A nanobody against the ATP synthase epsilon chain

The target is the ATP synthase epsilon chain of Ruthia magnifica subsp. Calyptogena magnifica.

Target sequence: MSTIHVDVVSATESLYSGEVSCVFAPASTGELGIYPKHTALLSILKPGEVRVETDKGVESIYISGGIIEVQPDVVTIFSDTAIRADNLDESKALEAKQRAQEAIENATESQDISAIQVALAESIAQLQMINKIRSKKI

Starting nanobody, numbered sequentially along the chain: EVQLVESGGGLVQPGRSLTLSCAASGSITDDDRFGWYRQAPGKQRELVAAIIGSETIYADSVKGRFTISRDNAKNSIYLQMNSLRPEDTALYYCARFVIRGNPRLYWGQGTQVTVSS

Here is the predicted structure of the unmutated complex.
């Protein structure tokens, strides 16, 4: 037994379903590495990258945060937004980054910019994933 | 096809308690997965609590104050909120995490909780 079943599910679709050798997920306390026969675990995920490893390589999925449920035979990740790395839209991420930066620069001292700062961090995370994938392709 | 209806929100004073309810369509079992999210003005929607089988999980900001529970016979999920604070003010959403059939995350319309003097 060298695999575990993984489902990555968003509000709108199933992004990944398959047998993998391990899963890495961005838990709030740090990156979790989940291997077959892992003991049961329930944890909150922060925005970031889920990686699944198979004998064919690594697949990456951006998630906006959510929940990971681990059982010995199956891992399930639920997120509000999830995007396979191959489907990340660089133009949209750059536009979102630009809008957030402009909103921060134009904000008055009295405005609460916390939501804008979160949007900026999400766009940067997506761009970092895009760049990481490009640097590994030949 | 999946419907979730939240209720129980309202205006309450700091330090008081409130119970939110969520009516789910169809029968629910221990295999069903539910959670509560909230969204304050100008902030992102955040997970507050989840219940999966017999396991529960809470965001650090609510741990020890909020309790999620489920009554399968009534097709209902609850969020007991104790020691409420102004920063708990938000629109609260019930969520259902579905793996089988059409895998998805489903939301209700939300119920408003306002904590102020």
């Amino acid at each position: 037994m060298s695999t575990i079943h993984v489902d990555v599910v968003s509000a709108t679709e199933s992004l990944y379903s398959g047998e993998v050798s391990c899963v890495f997920a961005p838990a709030s306390t740090g990156e979790l590495g989940i291997y077959p026969k892992h003991t049961a675990l329930l944890s909150i995920l922060k925005p970031g990258e889920v990686r699944v490893e198979t004998d064919k390589g690594v697949e990456s999925i951006y998630i906006s945060g959510g929940i990971i449920e681990v059982q010995p035979d199956v891992v399930t990740i639920f997120s509000d937004t999830a995007i396979r790395a191959d489907n990340l839209d660089e133009s949209k991420a750059l536009e979102a980054k630009q809008r957030a930066q402009e909103a921060i620069e134009n904000a008055t001292e009295s405005q609460d910019i916390s939501a804008i700062q979160v949007a900026l961090a999400e766009s940067i995370a997506q761009l970092q994933m895009i760049n990481k994938i490009r640097s590994k392709k030949i | 096809e999946v419907q979730l209806v939240e209720s129980g929100g309202g205006l309450v004073q700091p330090g008081r308690s409130l119970t939110l309810s969520c009516a789910a369509s169809g029968s629910i079992t221990d295999d069903d997965r539910f959670g509560w999210y909230r969204q304050a003005p100008g902030k992102q929607r955040e997970l507050v609590a989840a219940i999966i089988g017999s396991e529960t999980i809470y965001a650090d900001s609510v741990k020890g104050r909020f309790t999620i529970s489920r009554d399968n016979a009534k097709n209902s999920i609850y969020l007991q909120m104790n020691s409420l604070r102004p920063e708990d003010t938000a629109l609260y959403y019930c969520a259902r995490f579905v793996i089988r059939g059409n895998p998805r995350l489903y939301w209700g319309q939300g119920t408003q909780v306002t904590v102020s003097s």

All structures and changes in binding described here are computed predictions that have not been confirmed by measurement.

The first variant, I99→S in the nanobody's CDR3, is predicted to leave binding about the same. Serine reaches target T76 and F78 just as isoleucine does, which suggests that these contacts do not require a large hydrophobic side chain. The starting design remains the current lead.

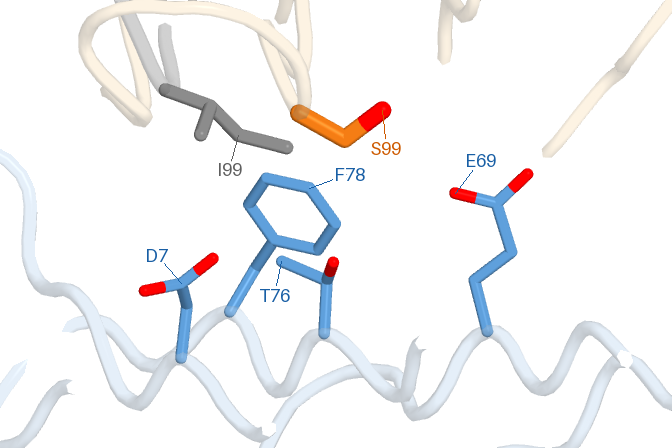
I99→S beside target D7, E69, T76 and F78, with the old side chain gray, the new one orange and target residues blue. Here and below, any dashes link polar atoms that lie close in one sampled model; a bond that most other predictions lack is treated as absent in the text.

With I57→H in CDR2, the modelled interface deteriorates. Isoleucine lies along target L42, S43 and I44, whereas the histidine variant cannot be placed reliably. A polar ring is probably a poorer match for this largely aliphatic stretch.

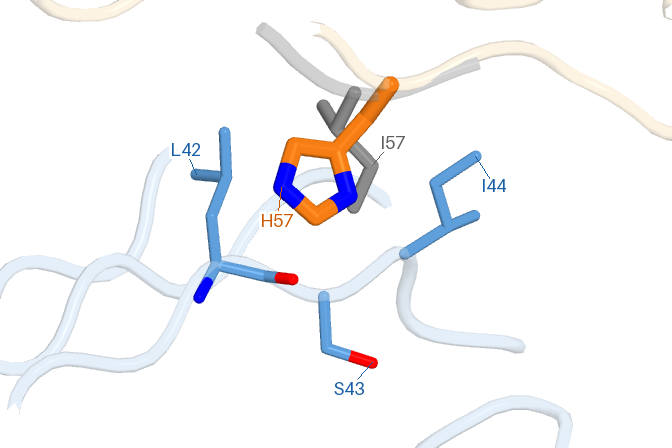
I57→H beside target L42, S43 and I44.

Y58→I + F97→Y + R104→F is predicted to diminish binding. In the current lead, F97 of CDR3 rests against target I67 and F78, while Y58 of CDR2 only grazes target I44 and R104 of CDR3 skims target V9 to T12. The variant's position is uncertain, and the loss cannot be assigned to any one mutation.

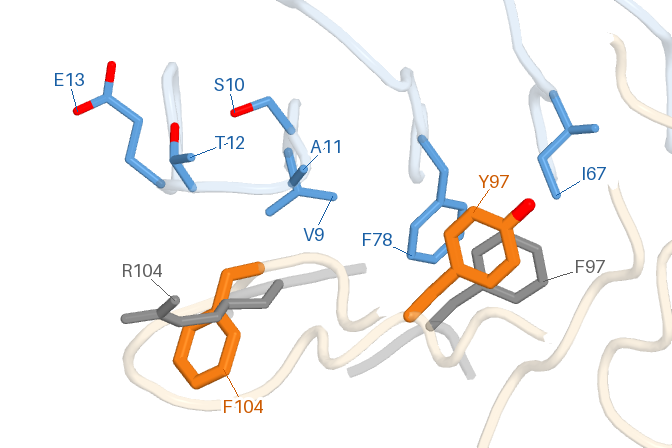
R104→F and F97→Y with target V9 to E13, I67 and F78.

R33→N + F97→Y + I99→L makes little difference to predicted binding and is not kept. In CDR1, asparagine gives up the arginine's salt bridge to target E69 and its contact with target F78. However, nanobody R100 now pairs with that glutamate, which may compensate. Y97 retains the contacts with target I67 and F78, so tyrosine can be accommodated here, and L99 meets target E69, T76 and F78.

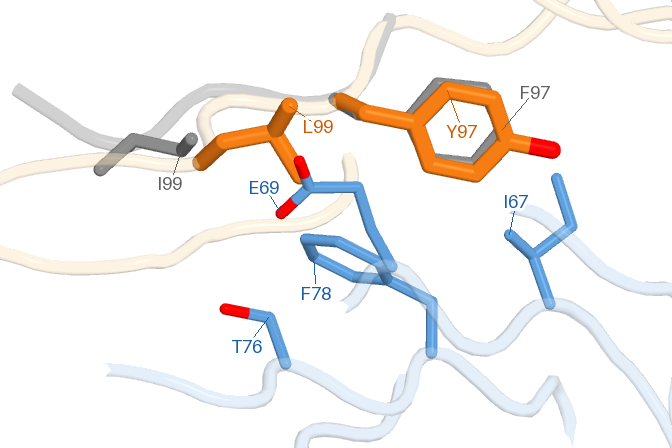
I99→L and F97→Y near target I67, E69, T76 and F78, with the old binder laid onto the new pose.

The modelled interface deteriorates with A59→I + F97→Q + R104→S, and no dependable arrangement emerges. Nanobody A59, in CDR2 near target I44, and R104 make only marginal contacts in the current lead. Putting a polar amide where F97 meets the hydrophobic target residues I67 and F78 is a plausible cost, though it is not tested alone.

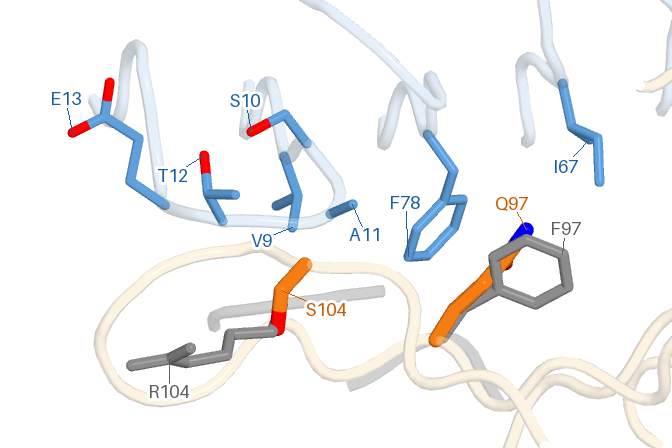
F97→Q and R104→S near target V9 to E13, I67 and F78, with the variant laid onto the earlier design's pose.

I52→R in CDR2 is roughly neutral for predicted binding. Isoleucine touches target L42 and E69, and arginine exchanges that packing for a salt bridge to the glutamate. The charge pair may simply offset the lost nonpolar contact, and the starting design stays the current lead.

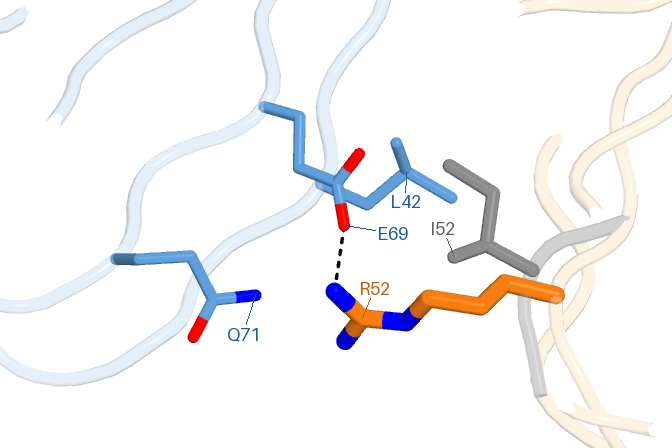
I52→R near target L42, E69 and Q71, with the old binder laid onto the new pose.

A50→Y + F97→V + R104→D is predicted to boost binding. The small A50 of CDR2 hardly reaches target I67, but tyrosine spans target L42, I67 and E69 and hydrogen-bonds to the glutamate. A ring tipped with a hydroxyl seems well suited to a hydrophobic patch with a charged rim. V97 keeps target F78 but loses I67, and D104 only brushes target A11.

The nanobody also shifts. Its K43 forms a salt bridge with target D112, its Q44 meets target A115 and its I99 reaches target V9, while its W107 leaves target D80. The gain belongs to the three mutations together, and all are carried forward in the current lead.

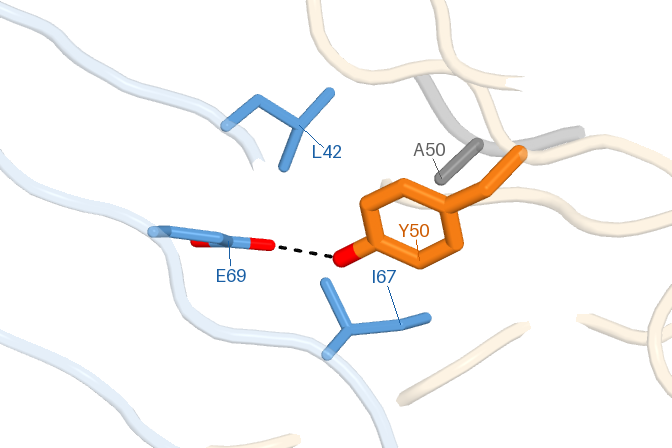
A50→Y beside target L42, I67 and E69.

Y50→W, made on this new lead, is expected to diminish binding. The tyrosine's fit against target L42, I67 and E69 gives way to an uncertain placement. Tryptophan is aromatic too, but it lacks the hydroxyl and may be too wide for the site.

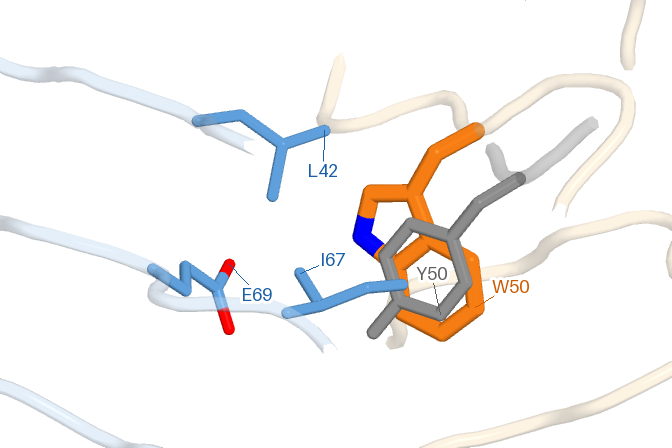
Y50→W beside target L42, I67 and E69.

With T56→M + I57→W + I99→A, the modelled interface deteriorates sharply. In the current lead, T56 of CDR2 just reaches target L42, I57 covers target L42 to I44, and I99 contacts target V9 and T76. The variant has no reliable structure on the target, so crowding by tryptophan and lost packing at alanine remain only possible causes.

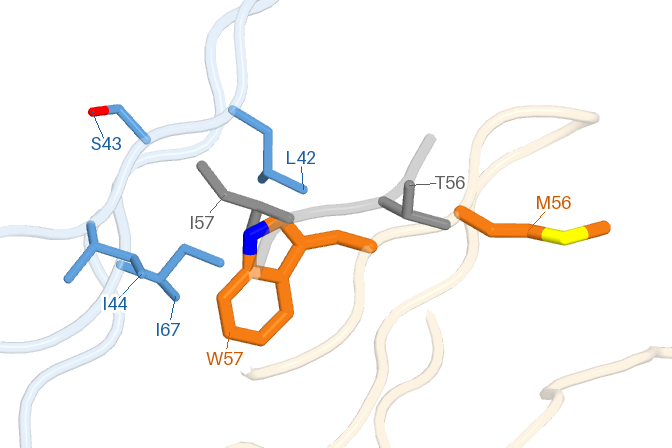
I57→W and T56→M with target L42, S43, I44 and I67.

E55→T in CDR2 is predicted to diminish binding. Threonine settles against target L42, which the glutamate only grazed, but nanobody Y50 loses its packing against target E69. A contact gained at the edge may thus come at the expense of a more useful one nearby.

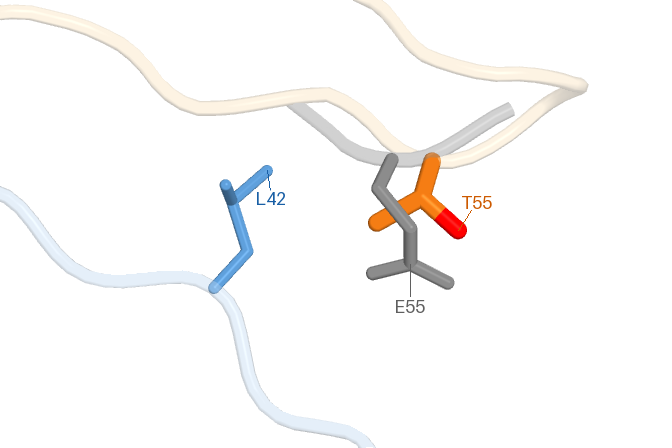
E55→T beside target L42.

Predicted binding diminishes greatly with Y50→H + T56→S + I57→L. These mutations alter the nanobody side chains that cover target L42 to I44, I67 and E69, and the resulting complex is poorly defined. Histidine is shorter than tyrosine and leucine branches differently from isoleucine, so shape may matter even in conservative exchanges, although their separate effects are unknown.

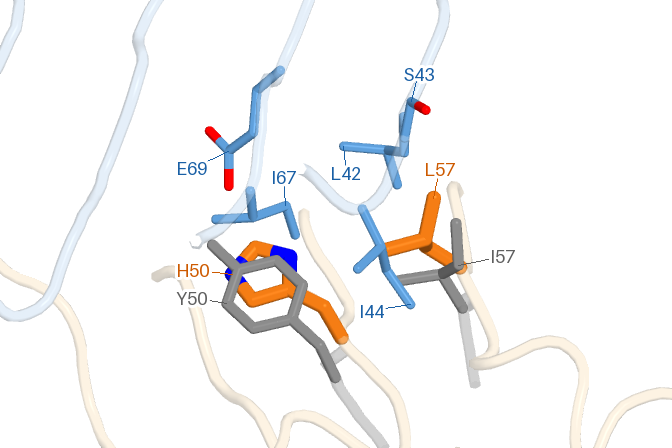
I57→L and Y50→H with target L42, S43, I44, I67 and E69.

Under Y50→N, the modelled interface deteriorates severely, and the nanobody finds no convincing position. Asparagine can form hydrogen bonds, but it probably lacks both the reach to target E69 and the nonpolar surface that tyrosine lays over target L42 and I67.

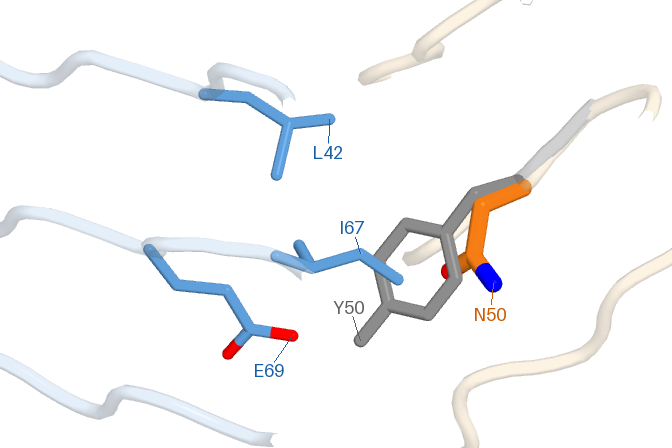
Y50→N near target L42, I67 and E69, with the variant laid onto the earlier design's pose.

I57→Y is predicted to diminish binding by a wide margin. The isoleucine's contacts with target L42, S43 and I44 have no trustworthy counterpart in the variant. Together with the histidine result, this suggests that the site suits a compact aliphatic side chain better than a ring.

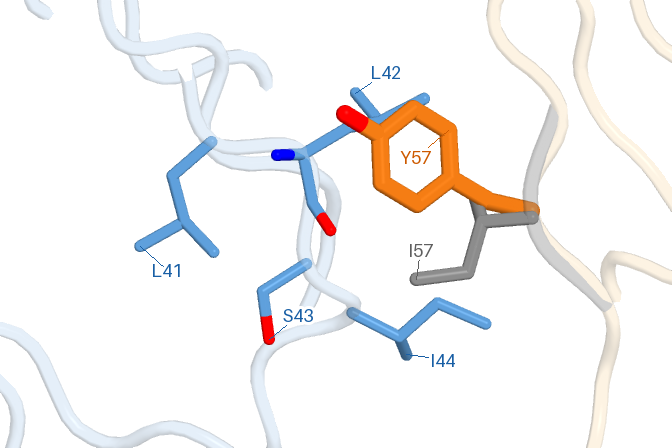
I57→Y near target L41 to I44, with the variant laid onto the earlier design's pose.

With E55→R + D104→R + L105→I, the modelled interface improves. R55 reaches target A40, and in CDR3, I105 sits against target A11 where leucine met target F78. The restored R104 only skims target A11, as aspartate did, and nanobody Q44 loses target A115. Replacing two acidic side chains with basic ones may suit a target surface rich in carboxylates, although no new salt bridge appears and no mutation is isolated. This variant becomes the current lead.

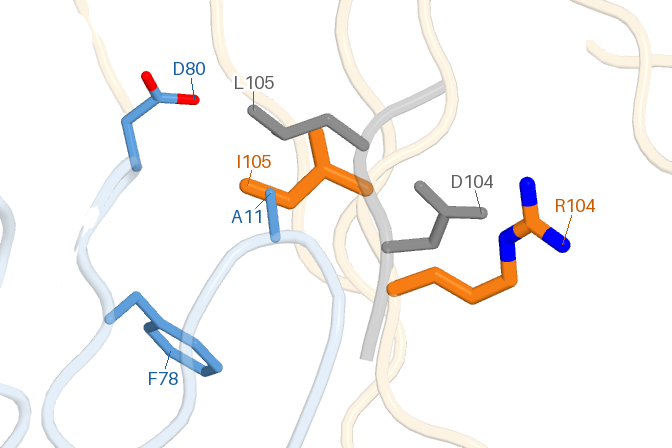
L105→I and D104→R with target A11, F78 and D80.

V97→F, a return to the starting residue, is predicted to boost binding and is kept. Both side chains touch target F78, but the larger ring may fill the space better and adjust the seating of CDR3. Along that loop, R104 gains a hydrogen bond to the backbone of target T12, P103 meets target S14, and I99 trades target V9 for D7.

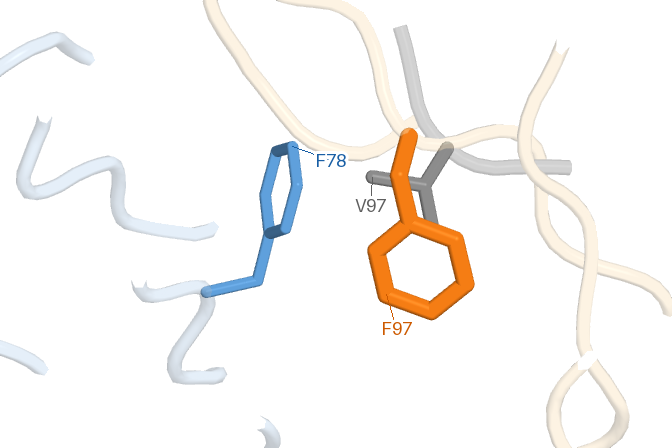
V97→F beside target F78.

This last variant is the best overall. It differs from the start by A50→Y + E55→R + L105→I and is predicted to bind far better, although its interface is modelled with only moderate confidence.

Final sequence: EVQLVESGGGLVQPGRSLTLSCAASGSITDDDRFGWYRQAPGKQRELVAYIIGSRTIYADSVKGRFTISRDNAKNSIYLQMNSLRPEDTALYYCARFVIRGNPRIYWGQGTQVTVSS

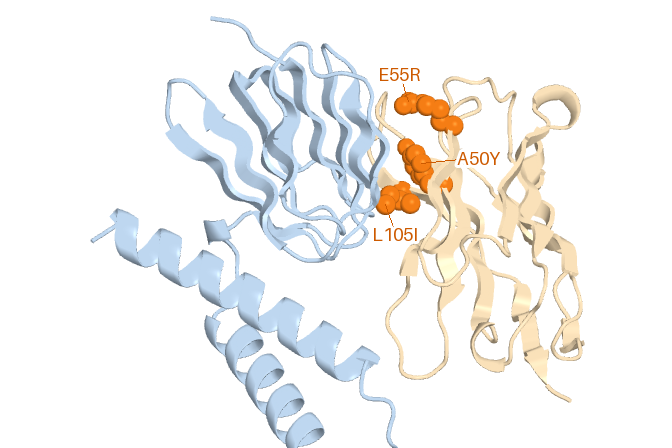
The whole final complex, with the target pale blue, the binder pale orange and side chains that differ from the start as orange spheres.

The predictions favor a binder that covers the target's hydrophobic L42, I44, I67 and F78 while giving target E69 a polar partner. The clearest preferences on the nanobody are tyrosine at 50, isoleucine at 57 and phenylalanine over valine at 97, with L47 and I52 adding packing. Around this core, nanobody R33 and R45 form salt bridges with target E69 and D80 respectively, while R104 and the main chain of I105 hydrogen-bond to the target backbone from S10 to T12. Nanobody R55, R104 and I105 are favored as a group, whereas position 99 tolerates serine and position 52 arginine in the starting design. The predictions argue against rings at 57, tryptophan or asparagine at 50, and threonine at 55.